The target is the exodeoxyribonuclease 7 small subunit from an unclassified Gemmatimonadota bacterium, or possibly one domain of it: MAEFSKQLERLEAIVRTLEAEDLDLDEALKLFEEGVERLRVAREQLAQAELKVKKVLEIETPTSSSPPPPPAPPGDR

The starting antibody Fv, numbered sequentially along each chain, is: VH: EVQLQESGPGLVKPSQSLSLTCTVTGYSISGRRMWNWLRQLPGNKLEWMGYIDSSDRTEYNPSLKRRISITRDTSKNQFFLQLNSVTTEDTATYYCARIKSGSVGTFDYWGQGTSVTVSS VL: DIQMTQTTSSLSASLGDRVTISCRASQDIEKYLNWYQQKPDGTVKLLIYYASKLESGVPSRFSGSGSGTDYSLTISNLDQDDIATYFCQQGFTILATFGGGTKLEIK

Co-folded model of the target and the binder:
């Protein structure tokens, strides 16, 4: 979470700079490319957090459901 | 050469508003840059206060957000600080500064600073 | 907020010396670290940006280094004009924050 906040704070700074400054093409591309990478890292951190939550939930909710019944044989009729 | 110069009253009474002007020469404030106010509080505490850009967008230090306003007058090549409801804790040297091109928060030109005392 | 710490508040050195001023950030600021010189009359000048890049017109006896959370400014061959207070500042976020300054005196 601290790393996620860092990415968002830096991303906000990049966006403000792109909005505010008269950047030449090279300067703008560098900032834009950094911004895209910050977003990718932030998304990865969210994905890792989601996986960790699912893992904790599986540990805290042991398998309590009955196994599914075997499929009915054809013969029913 | 780019120069920034702060001006305004050096003494303000508590609960009143502090108003300062930054006069810019050698560069148009209509150019796409961020124009900043900073202050130095007692004990060498430098604090960024906020900026205004060429589209009149502003960003402010959250600690000041309810009391601060930054505006500009491009016909005079000036930008302004207003800080409302001042207390003795607002006694400081106030600086205006410009952001270096391509940077987020590098201040390449500073004014000379103006001392403001908040006192009864 | 990113806290910037300069633990040495003052230094005393001789003409011709080399001094190093330290600065620590409370989190990784990825070299978005600037150094400023404040003269006794209060005027402020940018010396170093992006940890190690020398601003135009600044003598090469000033140099900066560091990464992550730890940064330093080195001043070689000290001269009388270097009497000043030196500040570090992070430019990683919009909310710029500064160290408490290191006052350099020439004895």
């Amino acid at each position: 979470m601290a790393e996620f906040s860092k990415q968002l704070e830096r991303l906000e700074a990049i966006v403000r700079t792109l909005e505010a400054e008269d950047l030449d093409l090279d300067e703008a591309l560098k900032l834009f490319e950094e911004g895209v990478e910050r977003l990718r890292v932030a998304r990865e951190q969210l994905a890792q957090a989601e996986l960790k939550v699912k893992k904790v939930l599986e540990i805290e909710t042991p398998t309590s459901s009955s196994p599914p019944p075997p499929p009915a044989p054809p013969g029913d009729r | 050469e780019v120069q920034l110069q702060e001006s305004g009253p050096g003494l303000v009474k508590p609960s009143q508003s502090l108003s300062l002007t930054c006069t810019v020469t050698g560069y148009s404030i209509s150019g796409r840059r961020m124009w900043n106010w900073l202050r130095q509080l007692p004990g060498n505490k430098l604090e960024w206060m906020g900026y205004i850009d060429s589209s009149d967008r502003t960003e402010y230090n959250p600690s000041l957000k309810r009391r601060i306003s930054i505006t500009r007058d491009t016909s005079k090549n000036q930008f302004f600080l207003q800080l409302n409801s001042v207390t003795t804790e607002d006694t400081a040297t106030y600086y205006c500064a410009r952001i270096k091109s391509g940077s987020v928060g590098t201040f390449d030109y500073w004014g000379q600073g103006t001392s403001v005392t908040v006192s009864s | 907020d990113i806290q910037m710490t300069q633990t040495t508040s003052s230094l005393s050195a001789s003409l011709g010396d080399r001094v190093t001023i330290s600065c620590r950030a409370s989190q990784d600021i990825e070299k978005y670290l600037n150094w400023y010189q404040q003269k006794p009359d209060g005027t402020v000048k940018l010396l170093i940006y992006y940890a190690s890049k020398l601003e135009s017109g600044v003598p090469s006896r000033f140099s900066g280094s560091g990464s992550g959370t730890d940064y330093s400014l080195t001043i070689s061959n000290l001269d009388q004009d270097d009497i000043a207070t030196y500040f570090c500042q992070q430019g990683f976020t919009i909310l710029a924050t500064f160290g408490g300054g290191t006052k350099l005196e020439i004895k």

All structures and binding effects here are computed, and none is measured.

Would the binder be predicted to bind better or worse after VH p.Arg32Leu/p.Asp53Asn? Worse. VH Leu32 still touches target Asp22, but loses the arginine's packing on Glu21 and its backbone hydrogen bond with Asp22. VH Asn53 gains a bond to the target's Ala20 backbone, while VH Arg57 loses one to Glu19. This acidic stretch may prefer arginine, though either mutation could be responsible.

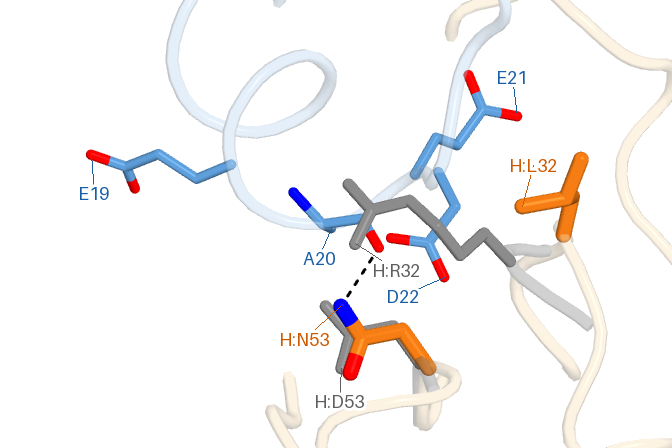
VH p.Arg32Leu/p.Asp53Asn beside target Glu19 to Asp22, with old side chains in gray, new ones in orange and target residues in blue. Dashes in these pictures mark polar contacts in a single prediction; a bond that most other predictions lack is treated as absent in the text.

Does VH p.Arg57Trp/p.Ser101Asp push the expected affinity up or down? Down. VH Trp57 rests against target Arg16, giving up the arginine's contacts with Glu19. At VH 101, a serine that only grazed the target becomes a negative charge near its Glu21 and Glu27, where repulsion is likely.

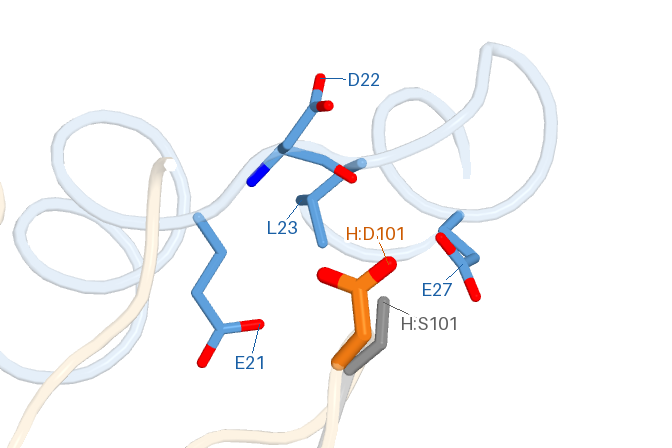
VH p.Ser101Asp with target Glu21, Asp22, Leu23 and Glu27.

How does predicted affinity change with VL p.Asp28Asn/p.Phe92Tyr? It falls. Originally, VL Asp28 forms a salt bridge with target Lys6, and VL Phe92 lies against Lys6, Arg10 and Arg38. The mutant cannot be placed with confidence, so its contacts cannot tell us whether the lost charge or the added hydroxyl matters.

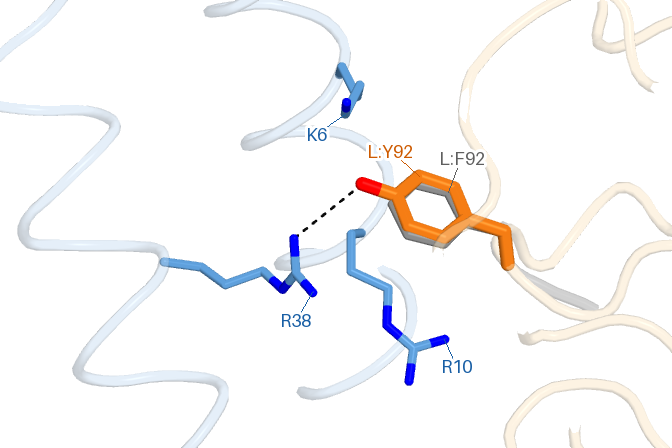
VL p.Phe92Tyr with target Lys6, Arg10 and Arg38.

Is VH p.Arg57Lys/p.Ile99Leu a gain-of-affinity change in the model? No, it reduces affinity. VH Lys57 trades a hydrogen bond to the target's Glu19 backbone for a salt bridge with that residue, but also approaches the similarly charged Arg16. VH 99 only skims target Glu21 with either side chain. Even conservative swaps can apparently carry a cost.

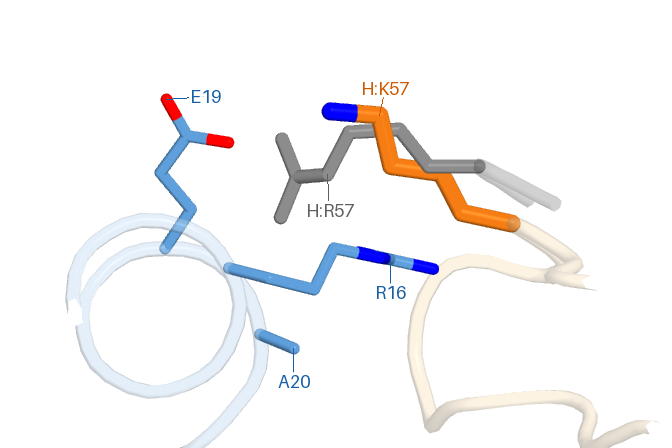
VH p.Arg57Lys with target Arg16, Glu19 and Ala20.

Is it correct to say that VL p.Thr93Ile outperforms the starting design in predicted binding? Correct, and it becomes the best design so far. Isoleucine sits against target Glu9 as threonine did, and neighboring VL Ile94 gains contact with Glu12. The larger nonpolar side chain plausibly covers the carbon portion of the glutamate better.

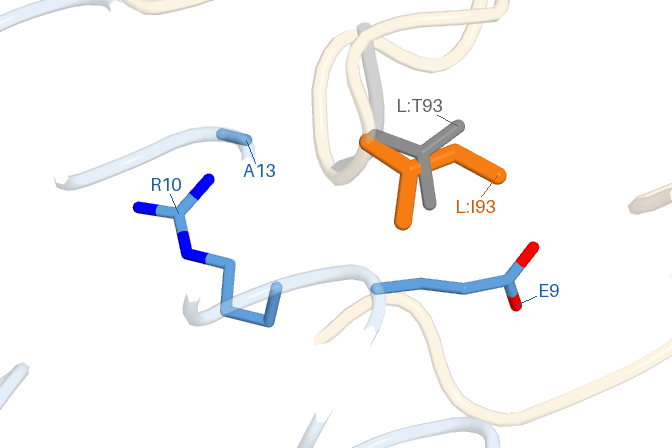
VL p.Thr93Ile with target Glu9, Arg10 and Ala13.

If you added VH p.Ser101Gly/VL p.Phe92Ala, what outcome would you anticipate? A large predicted decline. VL Ala92 keeps the backbone hydrogen bond to target Arg10 but loses all the ring's packing on Lys6, Arg10 and Arg38. VH 101 had little contact to lose, which points toward the missing ring, although glycine could also loosen CDR-H3.

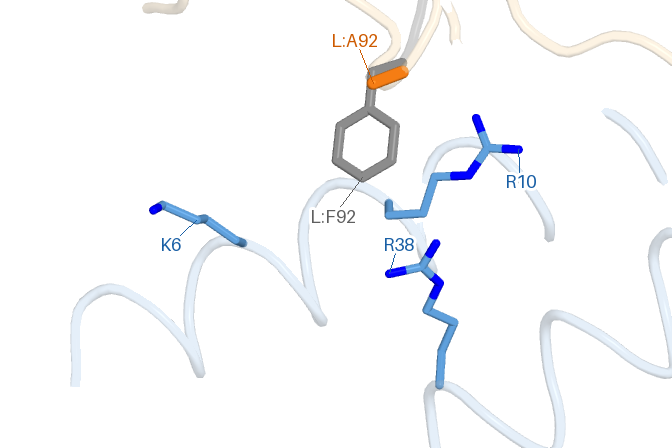
VL p.Phe92Ala with target Lys6, Arg10 and Arg38.

Should modelled binding be better or worse after VH p.Tyr51Gln/p.Val104Pro? Better, and both mutations are carried forward. In CDR-H3, VH Val104 touched target Ala13, whereas proline settles against Thr17 and Leu31 and may also steady the loop. VH 51 remains at the fringe of target Arg16, and VH Arg57 gains a salt bridge with Glu19. Proline is the more obvious contributor, but is not tested alone.

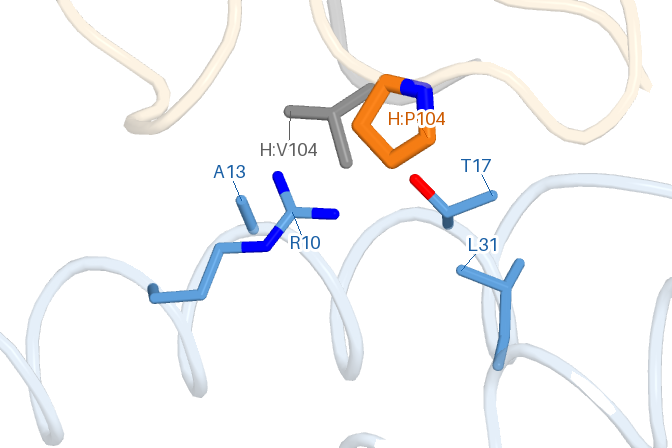
VH p.Val104Pro with target Arg10, Ala13, Thr17 and Leu31.

In your opinion, does VH p.Gly102His move predicted affinity up or down? Down, sharply. Histidine retains the glycine's backbone hydrogen bond to target Glu21, packs against Leu23 and Glu27, and bonds to Glu27 and the Asp24 backbone. These added contacts do not explain the loss. Perhaps the loop needs a shape or a close approach that only glycine allows.

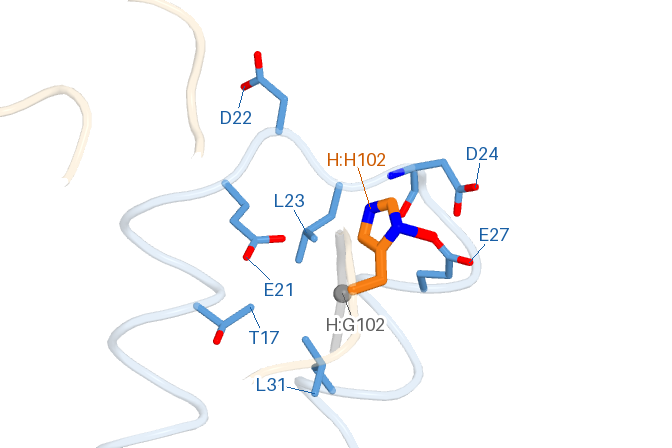
VH p.Gly102His with target Glu21, Leu23, Asp24 and Glu27.

What happens to predicted affinity with VH p.Gly102Asp/VL p.Gly91Arg? It falls steeply. VH Asp102 loses the backbone bond to target Glu21 and only brushes the acidic Glu27. VL Arg91 loses the backbone bond to target Arg10 and brings a positive charge beside it. VH Arg32 also sheds several contacts. Either mutation could be costly, since each puts a charge near its own kind.

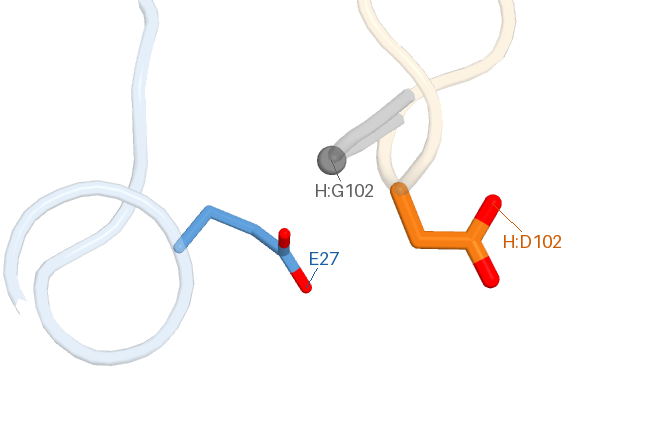
VH p.Gly102Asp with target Glu27, the previous binder laid onto the new pose.

Is VL p.Gly91Asp/p.Phe92Leu expected to gain affinity? No, it is about unchanged, and neither mutation is kept. VL Asp91 loses the backbone bond to target Arg10 and forms no salt bridge in return. VL Leu92 preserves its own bond to Arg10 and still covers Lys6 and Arg10, though not Arg38. Leucine may be an adequate stand-in for the ring, unless the two mutations offset each other.

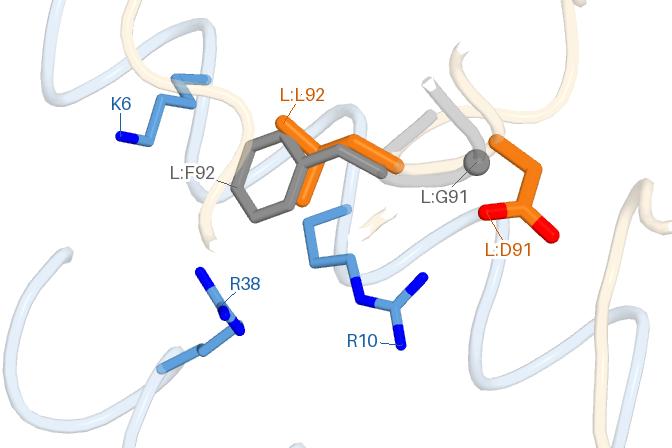
VL p.Gly91Asp/p.Phe92Leu with target Lys6, Arg10 and Arg38.

Would it be correct to predict that VH p.Gly102Tyr outperforms the best design so far? Incorrect; it underperforms badly. Glycine offers a backbone bond to target Glu21, but tyrosine yields no reliable pose to compare. Together with the histidine and aspartate mutants, this suggests that the position tolerates side chains poorly.

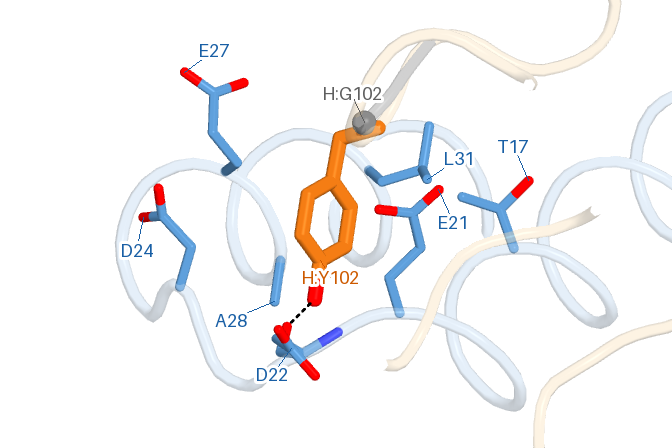
VH p.Gly102Tyr with target Thr17, Glu21, Glu27 and Leu31.

What would you anticipate if you tried VH p.Pro104Val/VL p.Ile93Thr? A large decline in computed binding. Both mutations restore starting residues: VH Val104 leaves target Thr17 and Leu31 for Ala13, and VL Thr93 still touches Glu9. VH Gln51 gains a hydrogen bond to target Arg16 as VH Glu59 loses its salt bridge there. The glutamine alone apparently cannot sustain the earlier gains.

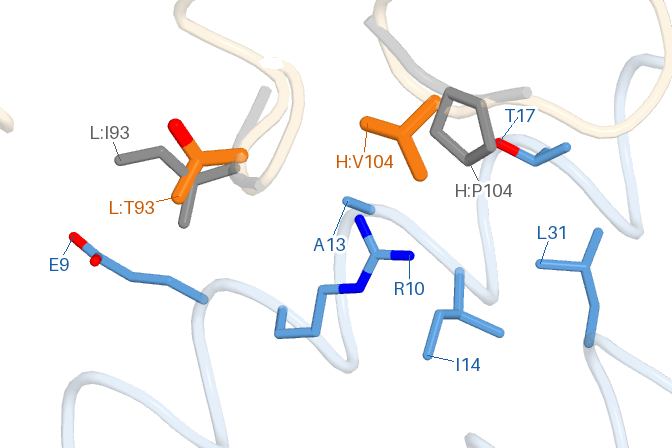
VH p.Pro104Val/VL p.Ile93Thr with target Glu9, Ala13, Thr17 and Leu31.

Is the binder expected to bind better or worse after VH p.Met34Leu/p.Ser101Leu? Better, making this the best design so far. VH Leu34 keeps the methionine's contact with target Ala20 but releases Glu21. VH Leu101 packs against Glu21 and Leu23, which serine hardly reached, and VL Ile94 gains contact with target Arg16. The new leucine pairing is a plausible cause, though the credit cannot be divided.

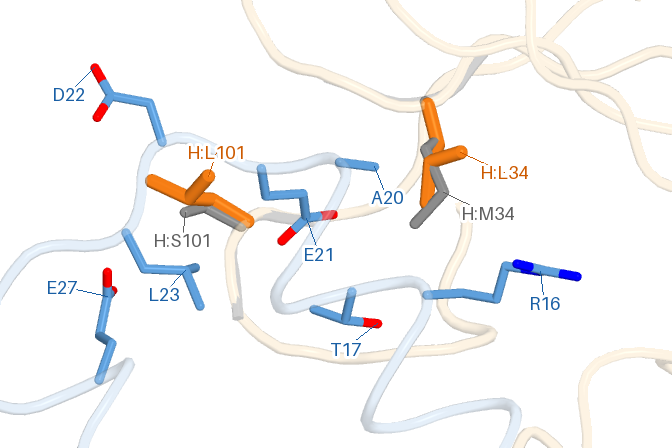
VH p.Met34Leu/p.Ser101Leu with target Ala20, Glu21 and Leu23.

Which way would you say VH p.Leu101Asn/VL p.Phe92Ile pushes modelled affinity? Down. VH Asn101 stays against target Glu21 and bonds to the Asp22 backbone, but abandons Leu23. VL Ile92 holds target Lys6 and Arg10 without reaching Arg38, and VL Asp28 loses its salt bridge with Lys6. The new hydrogen bond probably cannot repay the lost packing and charge pairing.

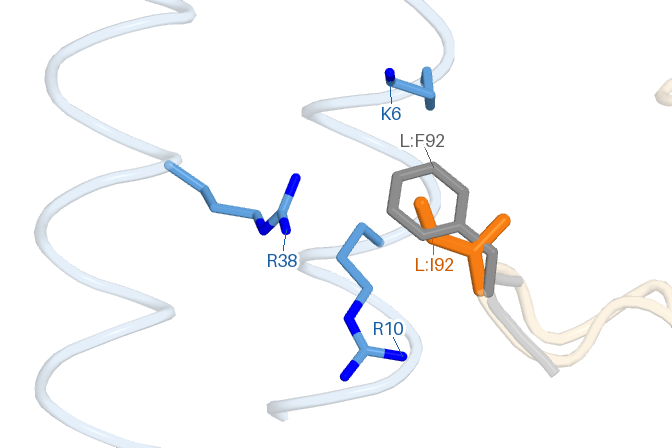
VL p.Phe92Ile with target Lys6, Arg10 and Arg38.

How does predicted affinity respond to VL p.Lys53Trp/p.Gly91Lys? It drops a long way. VL Trp53 removes a positive charge near target Lys30 but makes no lasting contact. VL Lys91 keeps the backbone bond to target Arg10, so the contacts explain little. A long, positive side chain may be unwelcome at VL 91, which would fit the poor result with arginine and the neutral one with aspartate.

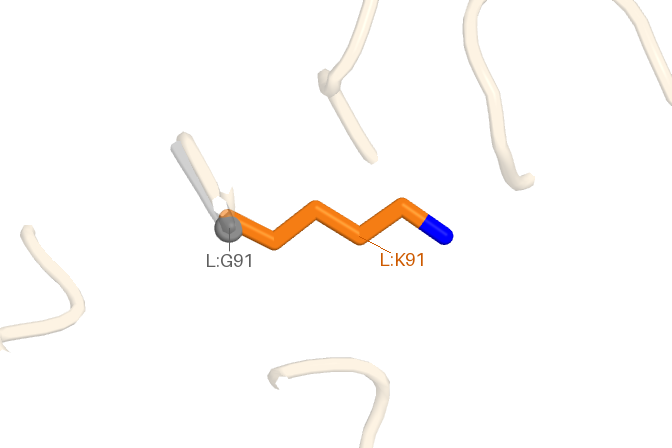
VL p.Gly91Lys, with no target residue near enough to be drawn.

Does VL p.Tyr32Trp/p.Phe92Val bring a predicted gain in affinity? No, it reduces affinity. VL Trp32 still lies against target Arg10 but, lacking the tyrosine hydroxyl, loses hydrogen bonds to Arg10 and Glu34. VL Val92 retains only Arg10 of the ring's three target partners, and the salt bridge from VL Asp28 to Lys6 disappears. Both mutations plausibly weaken the hold on this basic patch.

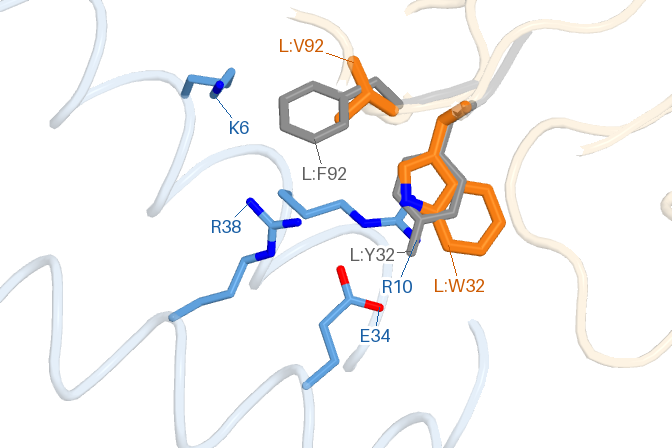
VL p.Tyr32Trp/p.Phe92Val with target Lys6, Arg10, Glu34 and Arg38.

The best design overall carries VH p.Met34Leu/p.Tyr51Gln/p.Ser101Leu/p.Val104Pro and VL p.Thr93Ile. It has a confidently modelled interface and is predicted to bind far better than the start: VH: EVQLQESGPGLVKPSQSLSLTCTVTGYSISGRRLWNWLRQLPGNKLEWMGQIDSSDRTEYNPSLKRRISITRDTSKNQFFLQLNSVTTEDTATYYCARIKLGSPGTFDYWGQGTSVTVSS VL: DIQMTQTTSSLSASLGDRVTISCRASQDIEKYLNWYQQKPDGTVKLLIYYASKLESGVPSRFSGSGSGTDYSLTISNLDQDDIATYFCQQGFIILATFGGGTKLEIK

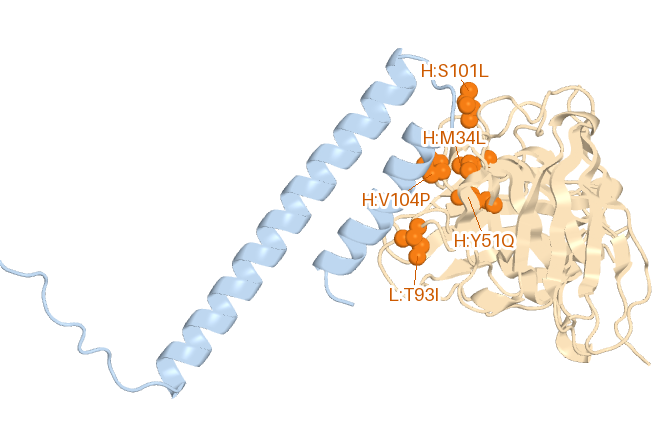
The final complex, with the target in pale blue, the binder in pale orange and side chains that differ from the start as orange spheres.

At the target's basic patch of Lys6, Arg10 and Arg38, the predictions favor acidic partners at VL Asp28 and Glu30, the hydroxyl of VL Tyr32, and a large nonpolar side chain at VL 92, where phenylalanine reaches all three. Along the helix, they favor VL Ile93 and Ile94 over target Glu9, Glu12, Ala13 and Arg16, with VH Glu59 pairing with Arg16.

Around the target's acidic Glu19 to Asp22 stretch, the favored design keeps VH Arg32 and Arg57, plus VH Gly102 for its backbone bond to Glu21. Nonpolar residues complete the fit: VH Leu34 on target Ala20, VH Leu101 on Glu21 and Leu23, and VH Pro104 on Thr17 and Leu31. Many of these preferences are inferred from paired mutations.

The clearest thing to avoid is replacing VH Gly102, even when that adds contacts. The predictions also discourage positive charge at VL 91, negative charge at VH 101 and small side chains at VL 92.